Scientist: Our target is the UPF0102 protein CCDG5_1136 from Eubacteriales, and the binder is a nanobody.

Target: MGRNSSGKIGEDAAAEFLTDKGWNIIERNYHTRQGEIDIIATFGGYIIFVEVKTRLENSLFLPREAVDQKKQAKLIQAALMYISSHEIGLLQPRFDVIEVIASKNKEIKQINLIENAFGL

Starting binder: ELQLVESGGGLVQAGGSLTVSCAASGFTLSKHAMGWSRQAPGKERELVAAITKNGFTLYADTVKGRFTISRDNAKNTLYLQMNSLKPEDTAMYYCAKFESKGGELYIYWGQGTQVTVSG

This is the structural model for those sequences.
Amino acid sequence: MGRNSSGKIGEDAAAEFLTDKGWNIIERNYHTRQGEIDIIATFGGYIIFVEVKTRLENSLFLPREAVDQKKQAKLIQAALMYISSHEIGLLQPRFDVIEVIASKNKEIKQINLIENAFGL
Amino acid sequence: ELQLVESGGGLVQAGGSLTVSCAASGFTLSKHAMGWSRQAPGKERELVAAITKNGFTLYADTVKGRFTISRDNAKNTLYLQMNSLKPEDTAMYYCAKFESKGGELYIYWGQGTQVTVSG
């Protein structure tokens, strides 16, 4: 897996955004052999598995509905791994997406949180 | 020895309801995340419902609102209640046990029970 400095900037921005909203980030860059999760957080009665996507503000590419089914399956497998290996208590699992829109100069222009972005 | 034995499949008319069951032996069902997967002919197996150790549930978008996963810990049995069935729900339904070992996720399957929804 390759993550360049633009991806790290987007993930750092997403983490700060969630913290500012009062979310408790419990893990970042959770890796399994089957997949990975960018951010795992809790908020209210939820444990939330978050995918962060960074896009250029001038990009003509990829509306959000074009999510790769294989990538979703890998994220779900990593979430099942997390749920199976940790005590998550009385928390309802949920999958969210954060879209980070940045300029060519890596300036963060917009952050969009999509709650309940997908199910199993 | 670990066993997962599904039952309760059959033929049902579109719009009908059916409950499938999975009797577990060789382990305590409530100590693991569990799920139901299905596989239609010529299609890949898909996970349609899961339940955490503490009883919280997850569903595929295609079944949300129609299917309910549940368990009876005293009987060591997992259930899938399927309502408002559609021909697209026709598949072999498999019980799944999820287990984390050595940093890997293992999935143990039963033999499956056939659900056929006639239009």

Where do they meet?

Colleague: Numbering each chain sequentially, without an antibody scheme, the binder's CDR3 meets a target helix bearing Leu80, Met81 and Ser84, plus the loop residue Arg33. CDR2 runs along target residues Glu87 to Pro93 and, with the framework, touches the target's terminal Leu120. All structures and binding effects here are computed, with none measured experimentally.

Scientist: Binder Asn54 touches target Gly89, and binder Leu58 rests against target Pro93 and Leu120. What's the verdict on N54T with L58W?

Colleague: Unfavourable, with much weaker predicted binding than the start. No reliable pose emerges. Tryptophan may be too bulky here, but either mutation could be responsible.

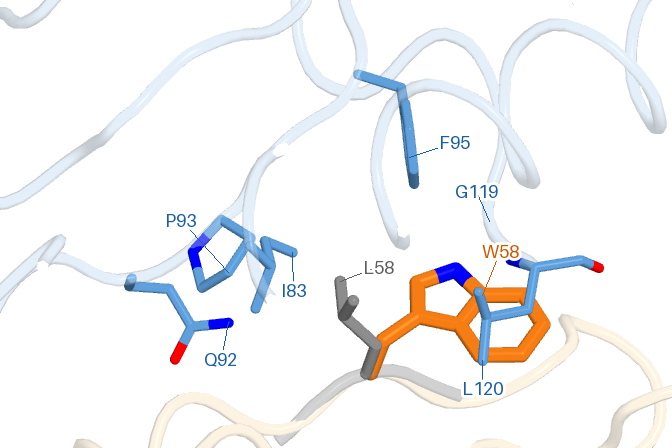
L58W overlaid on the earlier pose near target Pro93 and Leu120, with the old side chain gray, the new orange and target residues blue. Dashes in these pictures mark polar contacts in a single prediction; the description keeps to bonds found in a majority of the models.

Scientist: Binder Thr52 contacts target Ile83 and Pro93, while binder Glu104 forms a salt bridge with target Arg33. Is the T52F, E104I variant tighter or looser than the start?

Colleague: Far looser, by prediction, and its placement is uncertain. Crowding at 52 and losing the charge pair are both plausible causes.

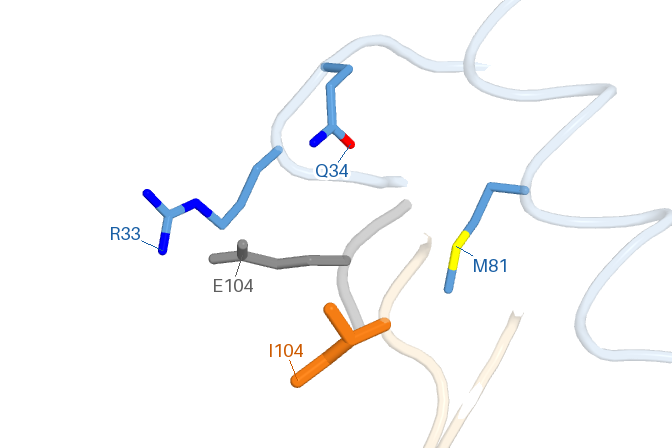
E104I overlaid on the earlier pose, near target Arg33 and Gln34.

Scientist: Binder Phe56 lies across target Leu90, Leu91 and Gln92, beside Asn54's contact with Gly89. Should N54F with F56W bind worse?

Colleague: Yes, it is predicted to bind much worse. Phe54 still touches target Gly89, and Trp56 adds hydrogen bonds to the target backbone and reaches Pro93, which binder Thr52 loses. These contacts don't readily explain so large a drop.

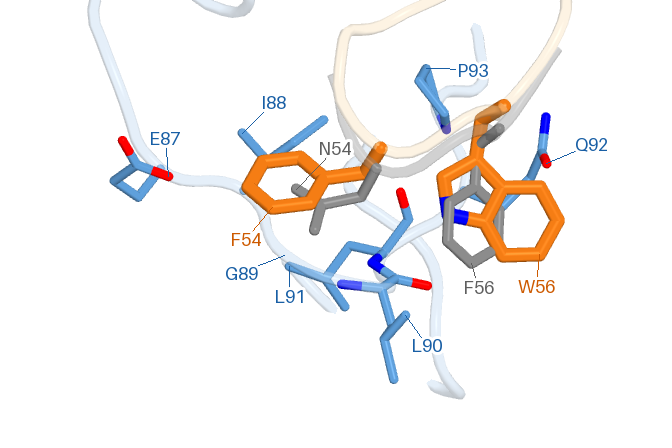
F56W and N54F along target residues Glu87 to Pro93.

Scientist: Binder Leu58 packs against target Leu120, whose backbone hydrogen-bonds to that of binder Tyr59. How does L58K with Y59W fare?

Colleague: Unfavourably: computed binding falls sharply, with no dependable pose. Placing lysine's charge on a nonpolar patch may be costly.

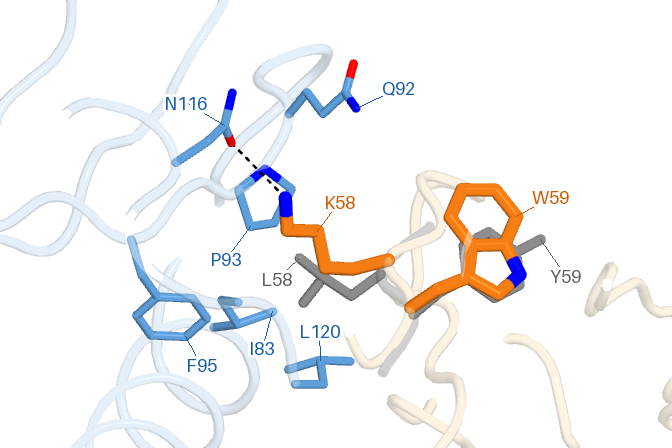
L58K and Y59W near target Pro93 and Leu120.

Scientist: Binder Thr52 and Leu58 both touch target Pro93. Is T52Y with L58M tighter or looser?

Colleague: Much looser in the prediction, and the contacts are unresolved. An aromatic ring at 52 again accompanies a loss, suggesting limited room.

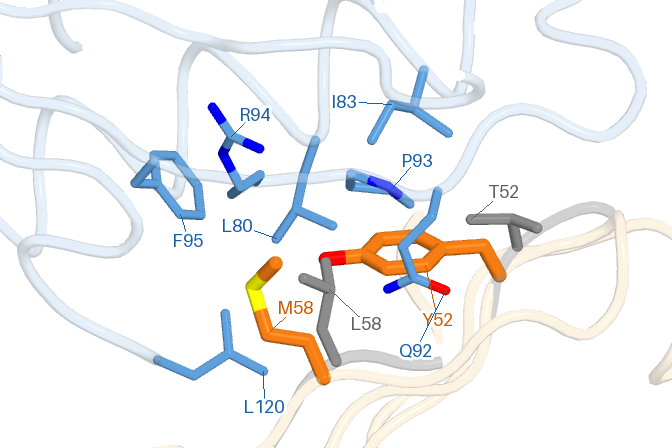
L58M and T52Y near target Ile83, Pro93 and Leu120.

Scientist: Binder Thr57 bonds through its backbone to target Gln92, next to Leu58's contact with Pro93. Should T57V with L58N weaken binding?

Colleague: Yes, a large loss is expected, with no trustworthy pose. Valine retains the backbone groups, so I suspect polar asparagine on the nonpolar patch.

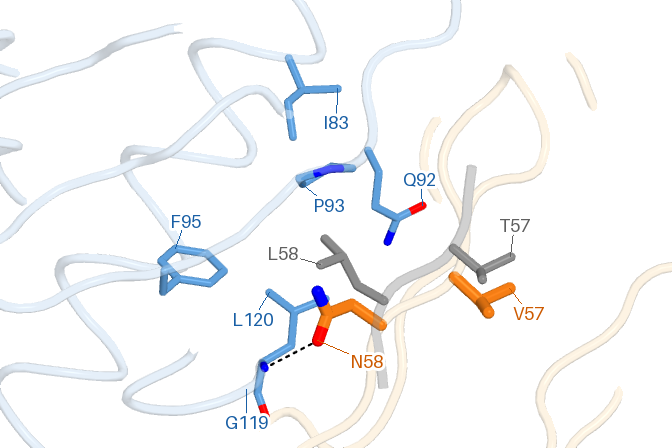
L58N and T57V near target Gln92, Pro93 and Leu120.

Scientist: Binder Phe98 leans on target Leu80, and binder Leu58 on target Pro93 and Leu120. What's the verdict on L58M with F98T?

Colleague: Strongly unfavourable for modelled binding. Met58 keeps leucine's contacts and adds target Ile83, while Thr98 leaves target Leu80 and hydrogen-bonds to Ser84. That bond may be poor compensation for lost aromatic packing.

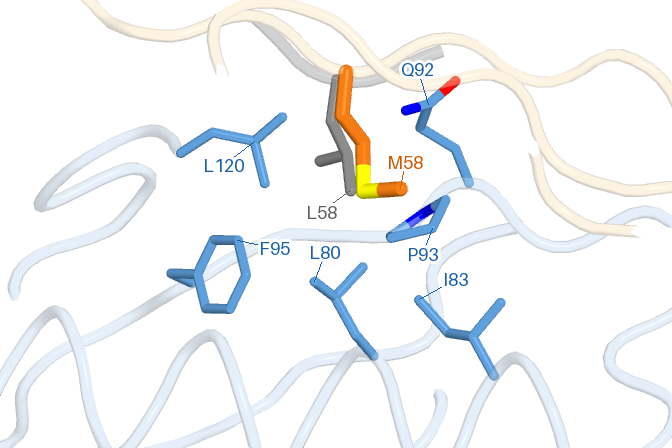
L58M near target Ile83, Pro93 and Leu120.

Scientist: Binder Phe56 and Thr57 both engage target Gln92. Does F56S with T57A bind more tightly or more loosely?

Colleague: Far more loosely, as computed, without a settled pose. Serine is perhaps too short to cover the target's Leu90 to Gln92 stretch.

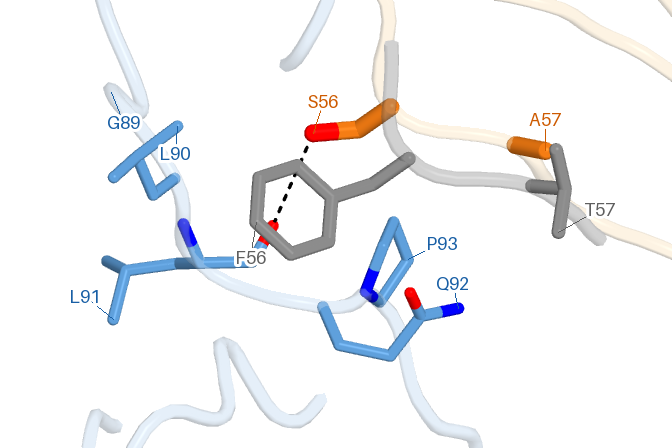
F56S and T57A beside target Leu90, Leu91 and Gln92.

Scientist: Binder Phe56 covers that stretch, and Leu58 the target's Pro93 and Leu120. Should F56R with L58M bind worse than the start?

Colleague: No, it is predicted to bind better and becomes the current lead. Arg56 lies against target Leu90 and Gln92 and hydrogen-bonds to Leu90's backbone, while Met58 additionally reaches target Ile83. Long, flexible side chains may fit these surfaces well, though neither mutation earns the credit alone.

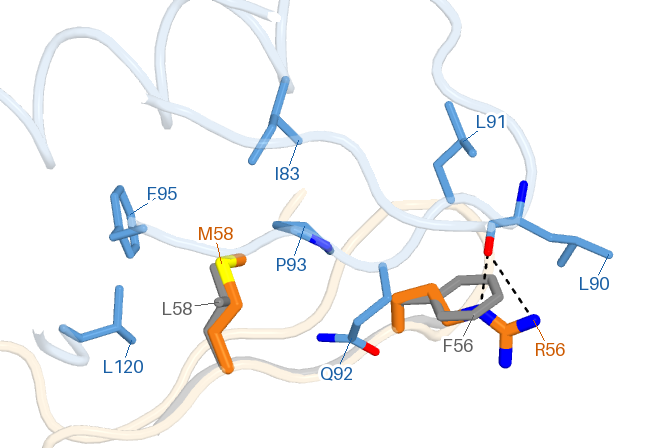
F56R and L58M near target Ile83, Leu90, Gln92 and Pro93.

Scientist: In that lead, Ala50 grazes target Leu120, and Leu105 sits against target Leu80 and Met81. What's the verdict on A50K with L105F?

Colleague: Unfavourable, with far weaker predicted binding and no reliable placement. Either larger side chain could crowd the interface, and lysine may also bury a charge.

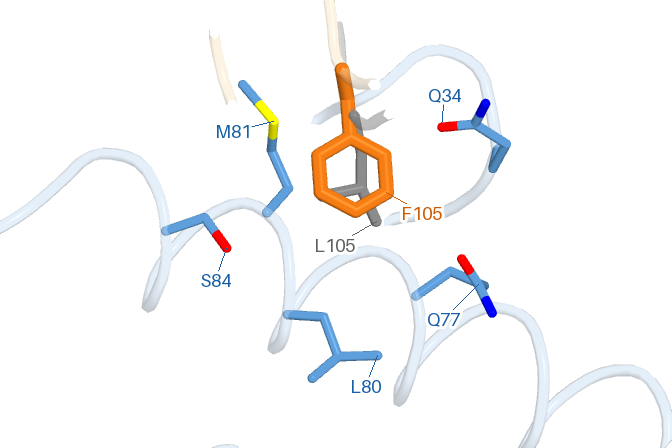
L105F overlaid on the earlier pose, near target Leu80 and Met81.

Scientist: Binder Met58 spans target Ile83, Pro93 and Leu120, and binder Tyr59 bonds to Leu120's backbone. Is M58I with Y59L tighter or looser than the current lead?

Colleague: Much looser, the predictions say. Ile58 misses target Ile83, Leu59 loses the backbone bond, and binder Thr52 loses target Pro93. This suggests that CDR2 sits less snugly.

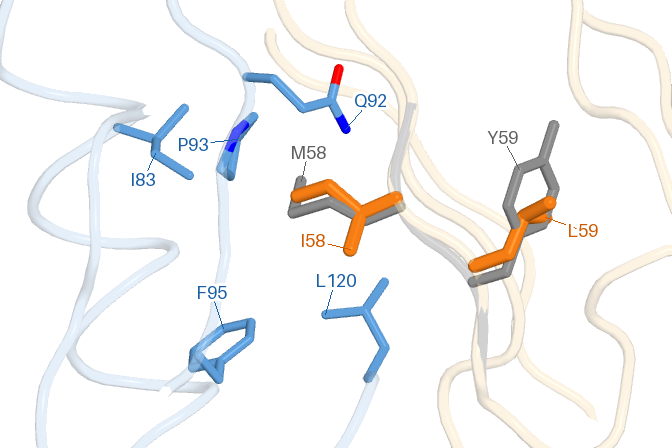
M58I and Y59L near target Ile83, Pro93 and Leu120.

Scientist: Binder Thr57 bonds to target Gln92, and binder Ser100 touches target Met81, Ser84 and Ser85. Should T57G with S100P bind worse?

Colleague: No, computed binding improves, making this the current lead. Both positions keep their contacts. Elsewhere, binder Thr52 reaches target Ile88, binder Lys53 bonds to target Ser84's backbone, and binder Leu105's backbone bonds to target Gln34. Glycine's freedom or proline's rigidity may help seat the loops.

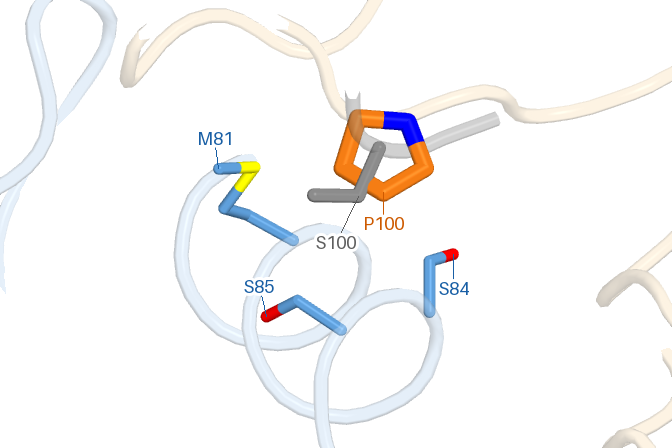
S100P beside target Met81, Ser84 and Ser85.

Scientist: Binder Arg56 bonds to target Leu90, and binder Met58 reaches target Ile83. How does R56Y with M58L fare?

Colleague: Unfavourably, with weaker modelled binding. Tyr56 reproduces arginine's contacts, whereas Leu58 loses target Ile83. That hints at the value of methionine's reach, although the charge at 56 changes too.

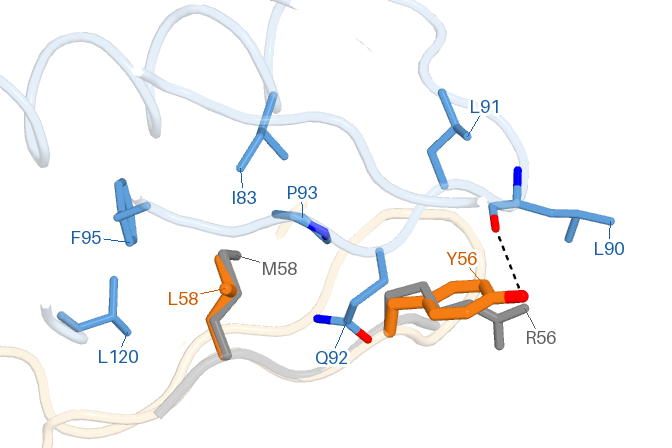
R56Y and M58L near target Ile83, Leu90 and Pro93.

Scientist: Binder Gly57 bonds to target Gln92, and binder Glu104 pairs with target Arg33. Is G57K with E104A tighter or looser?

Colleague: Neither; predicted affinity roughly matches the current lead, which stays. Lys57 keeps the backbone bond, and Ala104 touches target Arg33 and Gln34. The salt bridge goes, as do the recent gains at binder Thr52 and Lys53, so these seem dispensable or compensated.

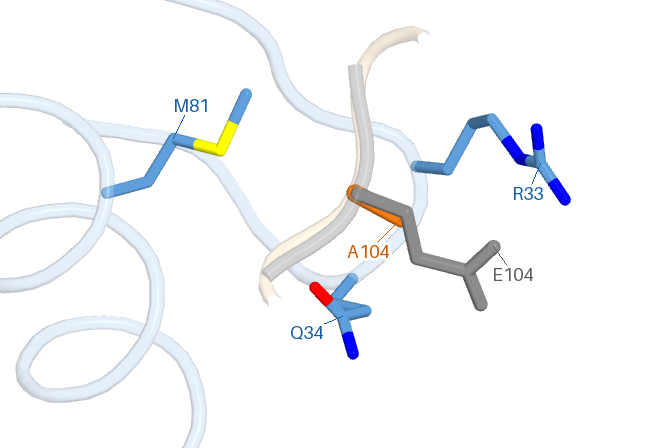
E104A near target Arg33 and Gln34.

Scientist: Binder Ala50 only brushes target Leu80 and Leu120, while binder Tyr59 bonds to the latter's backbone. Should A50V with Y59P bind worse?

Colleague: Yes, far worse by prediction. Val50 packs against both leucines, but the bond at 59 disappears, binder Arg56 loses target Gln92, and binder Met58 loses target Ile83. Proline lacks a backbone NH to donate, which may contribute.

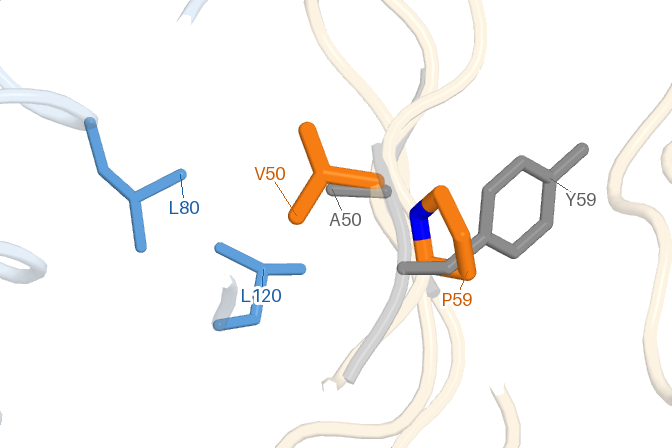
A50V and Y59P near target Leu80 and Leu120.

Scientist: Binder Asn54 touches target Gly89, and binder Gly103 pairs backbone to backbone with target Arg33. What's the verdict on N54G with G103D?

Colleague: Favourable: predicted binding improves, and this becomes the current lead. Gly54 just skims target Gly89 and Leu90, and Asp103 keeps the backbone bond. The contacts don't explain the gain; glycine may ease a turn, or aspartate may complement the nearby arginine's charge.

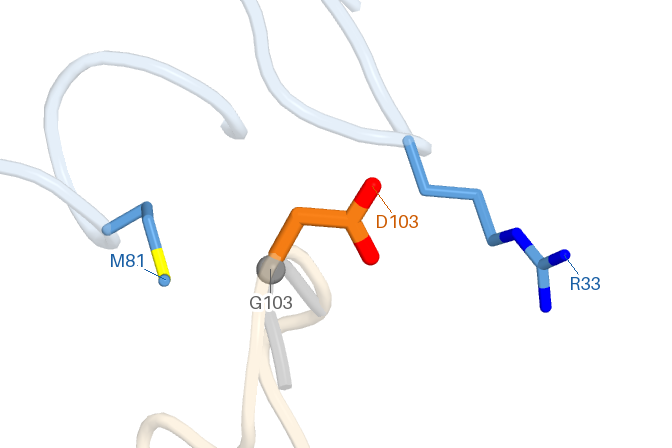
G103D near target Arg33 and Met81.

Scientist: Binder Thr52 nestles against target Ile83, Ile88 and Pro93, and binder Phe98 against target Leu80. Is T52R with F98Y tighter or looser?

Colleague: Far looser, as modelled. Tyr98 keeps its contact, while Arg52 bonds to target Leu91's backbone but leaves Pro93. Binder Arg56 and Gly57 both lose target Gln92, so bulk at 52 probably displaces its neighbours.

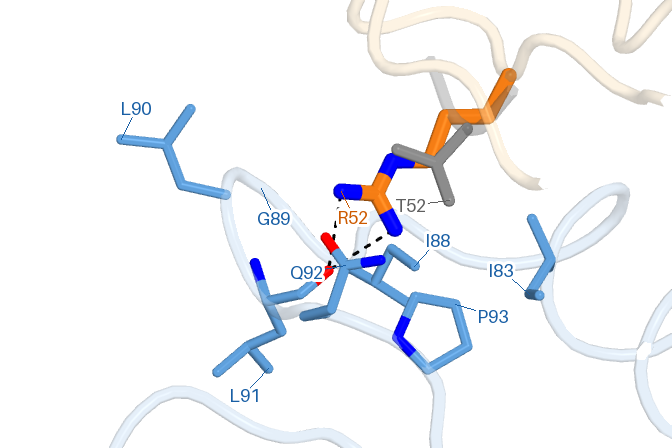
T52R near target Ile83, Ile88, Leu91 and Pro93.

Scientist: Binder Leu29, in CDR1, has no lasting target contact, and binder Arg56 bonds to target Leu90. Should L29F with R56K bind worse?

Colleague: No, expected binding is about the same, so the current lead stays. Phe29 gains no stable contact, and binder Ala60 loses target Leu120. Lys56 still rests on target Leu90 and Gln92 without the hydrogen bond, suggesting that bond is optional.

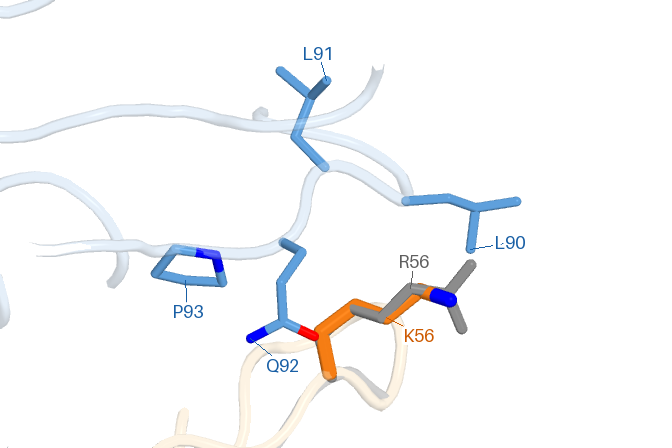
R56K beside target Leu90 and Gln92.

Scientist: Which design is best overall?

Colleague: The one carrying N54G, F56R, T57G, L58M, S100P and G103D. It is predicted to bind far better than the start, with a confidently modelled interface.

Final binder: ELQLVESGGGLVQAGGSLTVSCAASGFTLSKHAMGWSRQAPGKERELVAAITKGGRGMYADTVKGRFTISRDNAKNTLYLQMNSLKPEDTAMYYCAKFEPKGDELYIYWGQGTQVTVSG

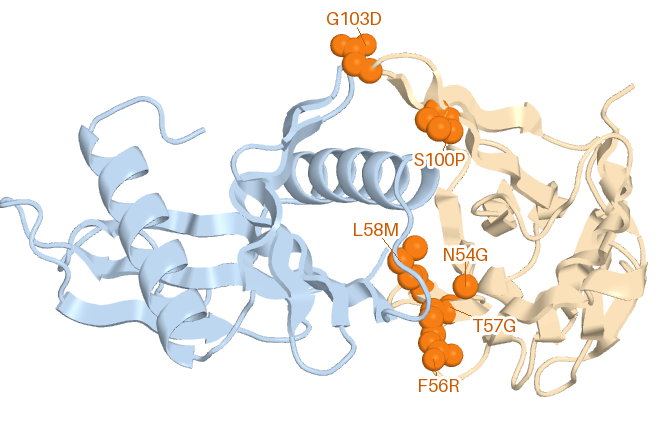
The final complex, with the target pale blue, the binder pale orange and side chains that differ from the start as orange spheres.

Scientist: What does this target want from a binder?

Colleague: Mutations come in pairs here, so individual preferences are inferences. In CDR2, the predictions favour compact Thr52 and flexible, nonpolar Met58 against target Ile83 and Pro93, with arginine or lysine at 56 along target Leu90 and Gln92. They also favour keeping the backbone bonds from binder positions 57 and 59 to target Gln92 and Leu120.

In CDR3, they favour nonpolar Phe98, Pro100 and Leu105 against the target helix. Asp103 near target Arg33 is favoured together with binder Gly54, while the salt bridge from 104 appears negotiable. They argue against bulk at 52, polar or very large residues at 58, and changes at 59 that break its backbone bond.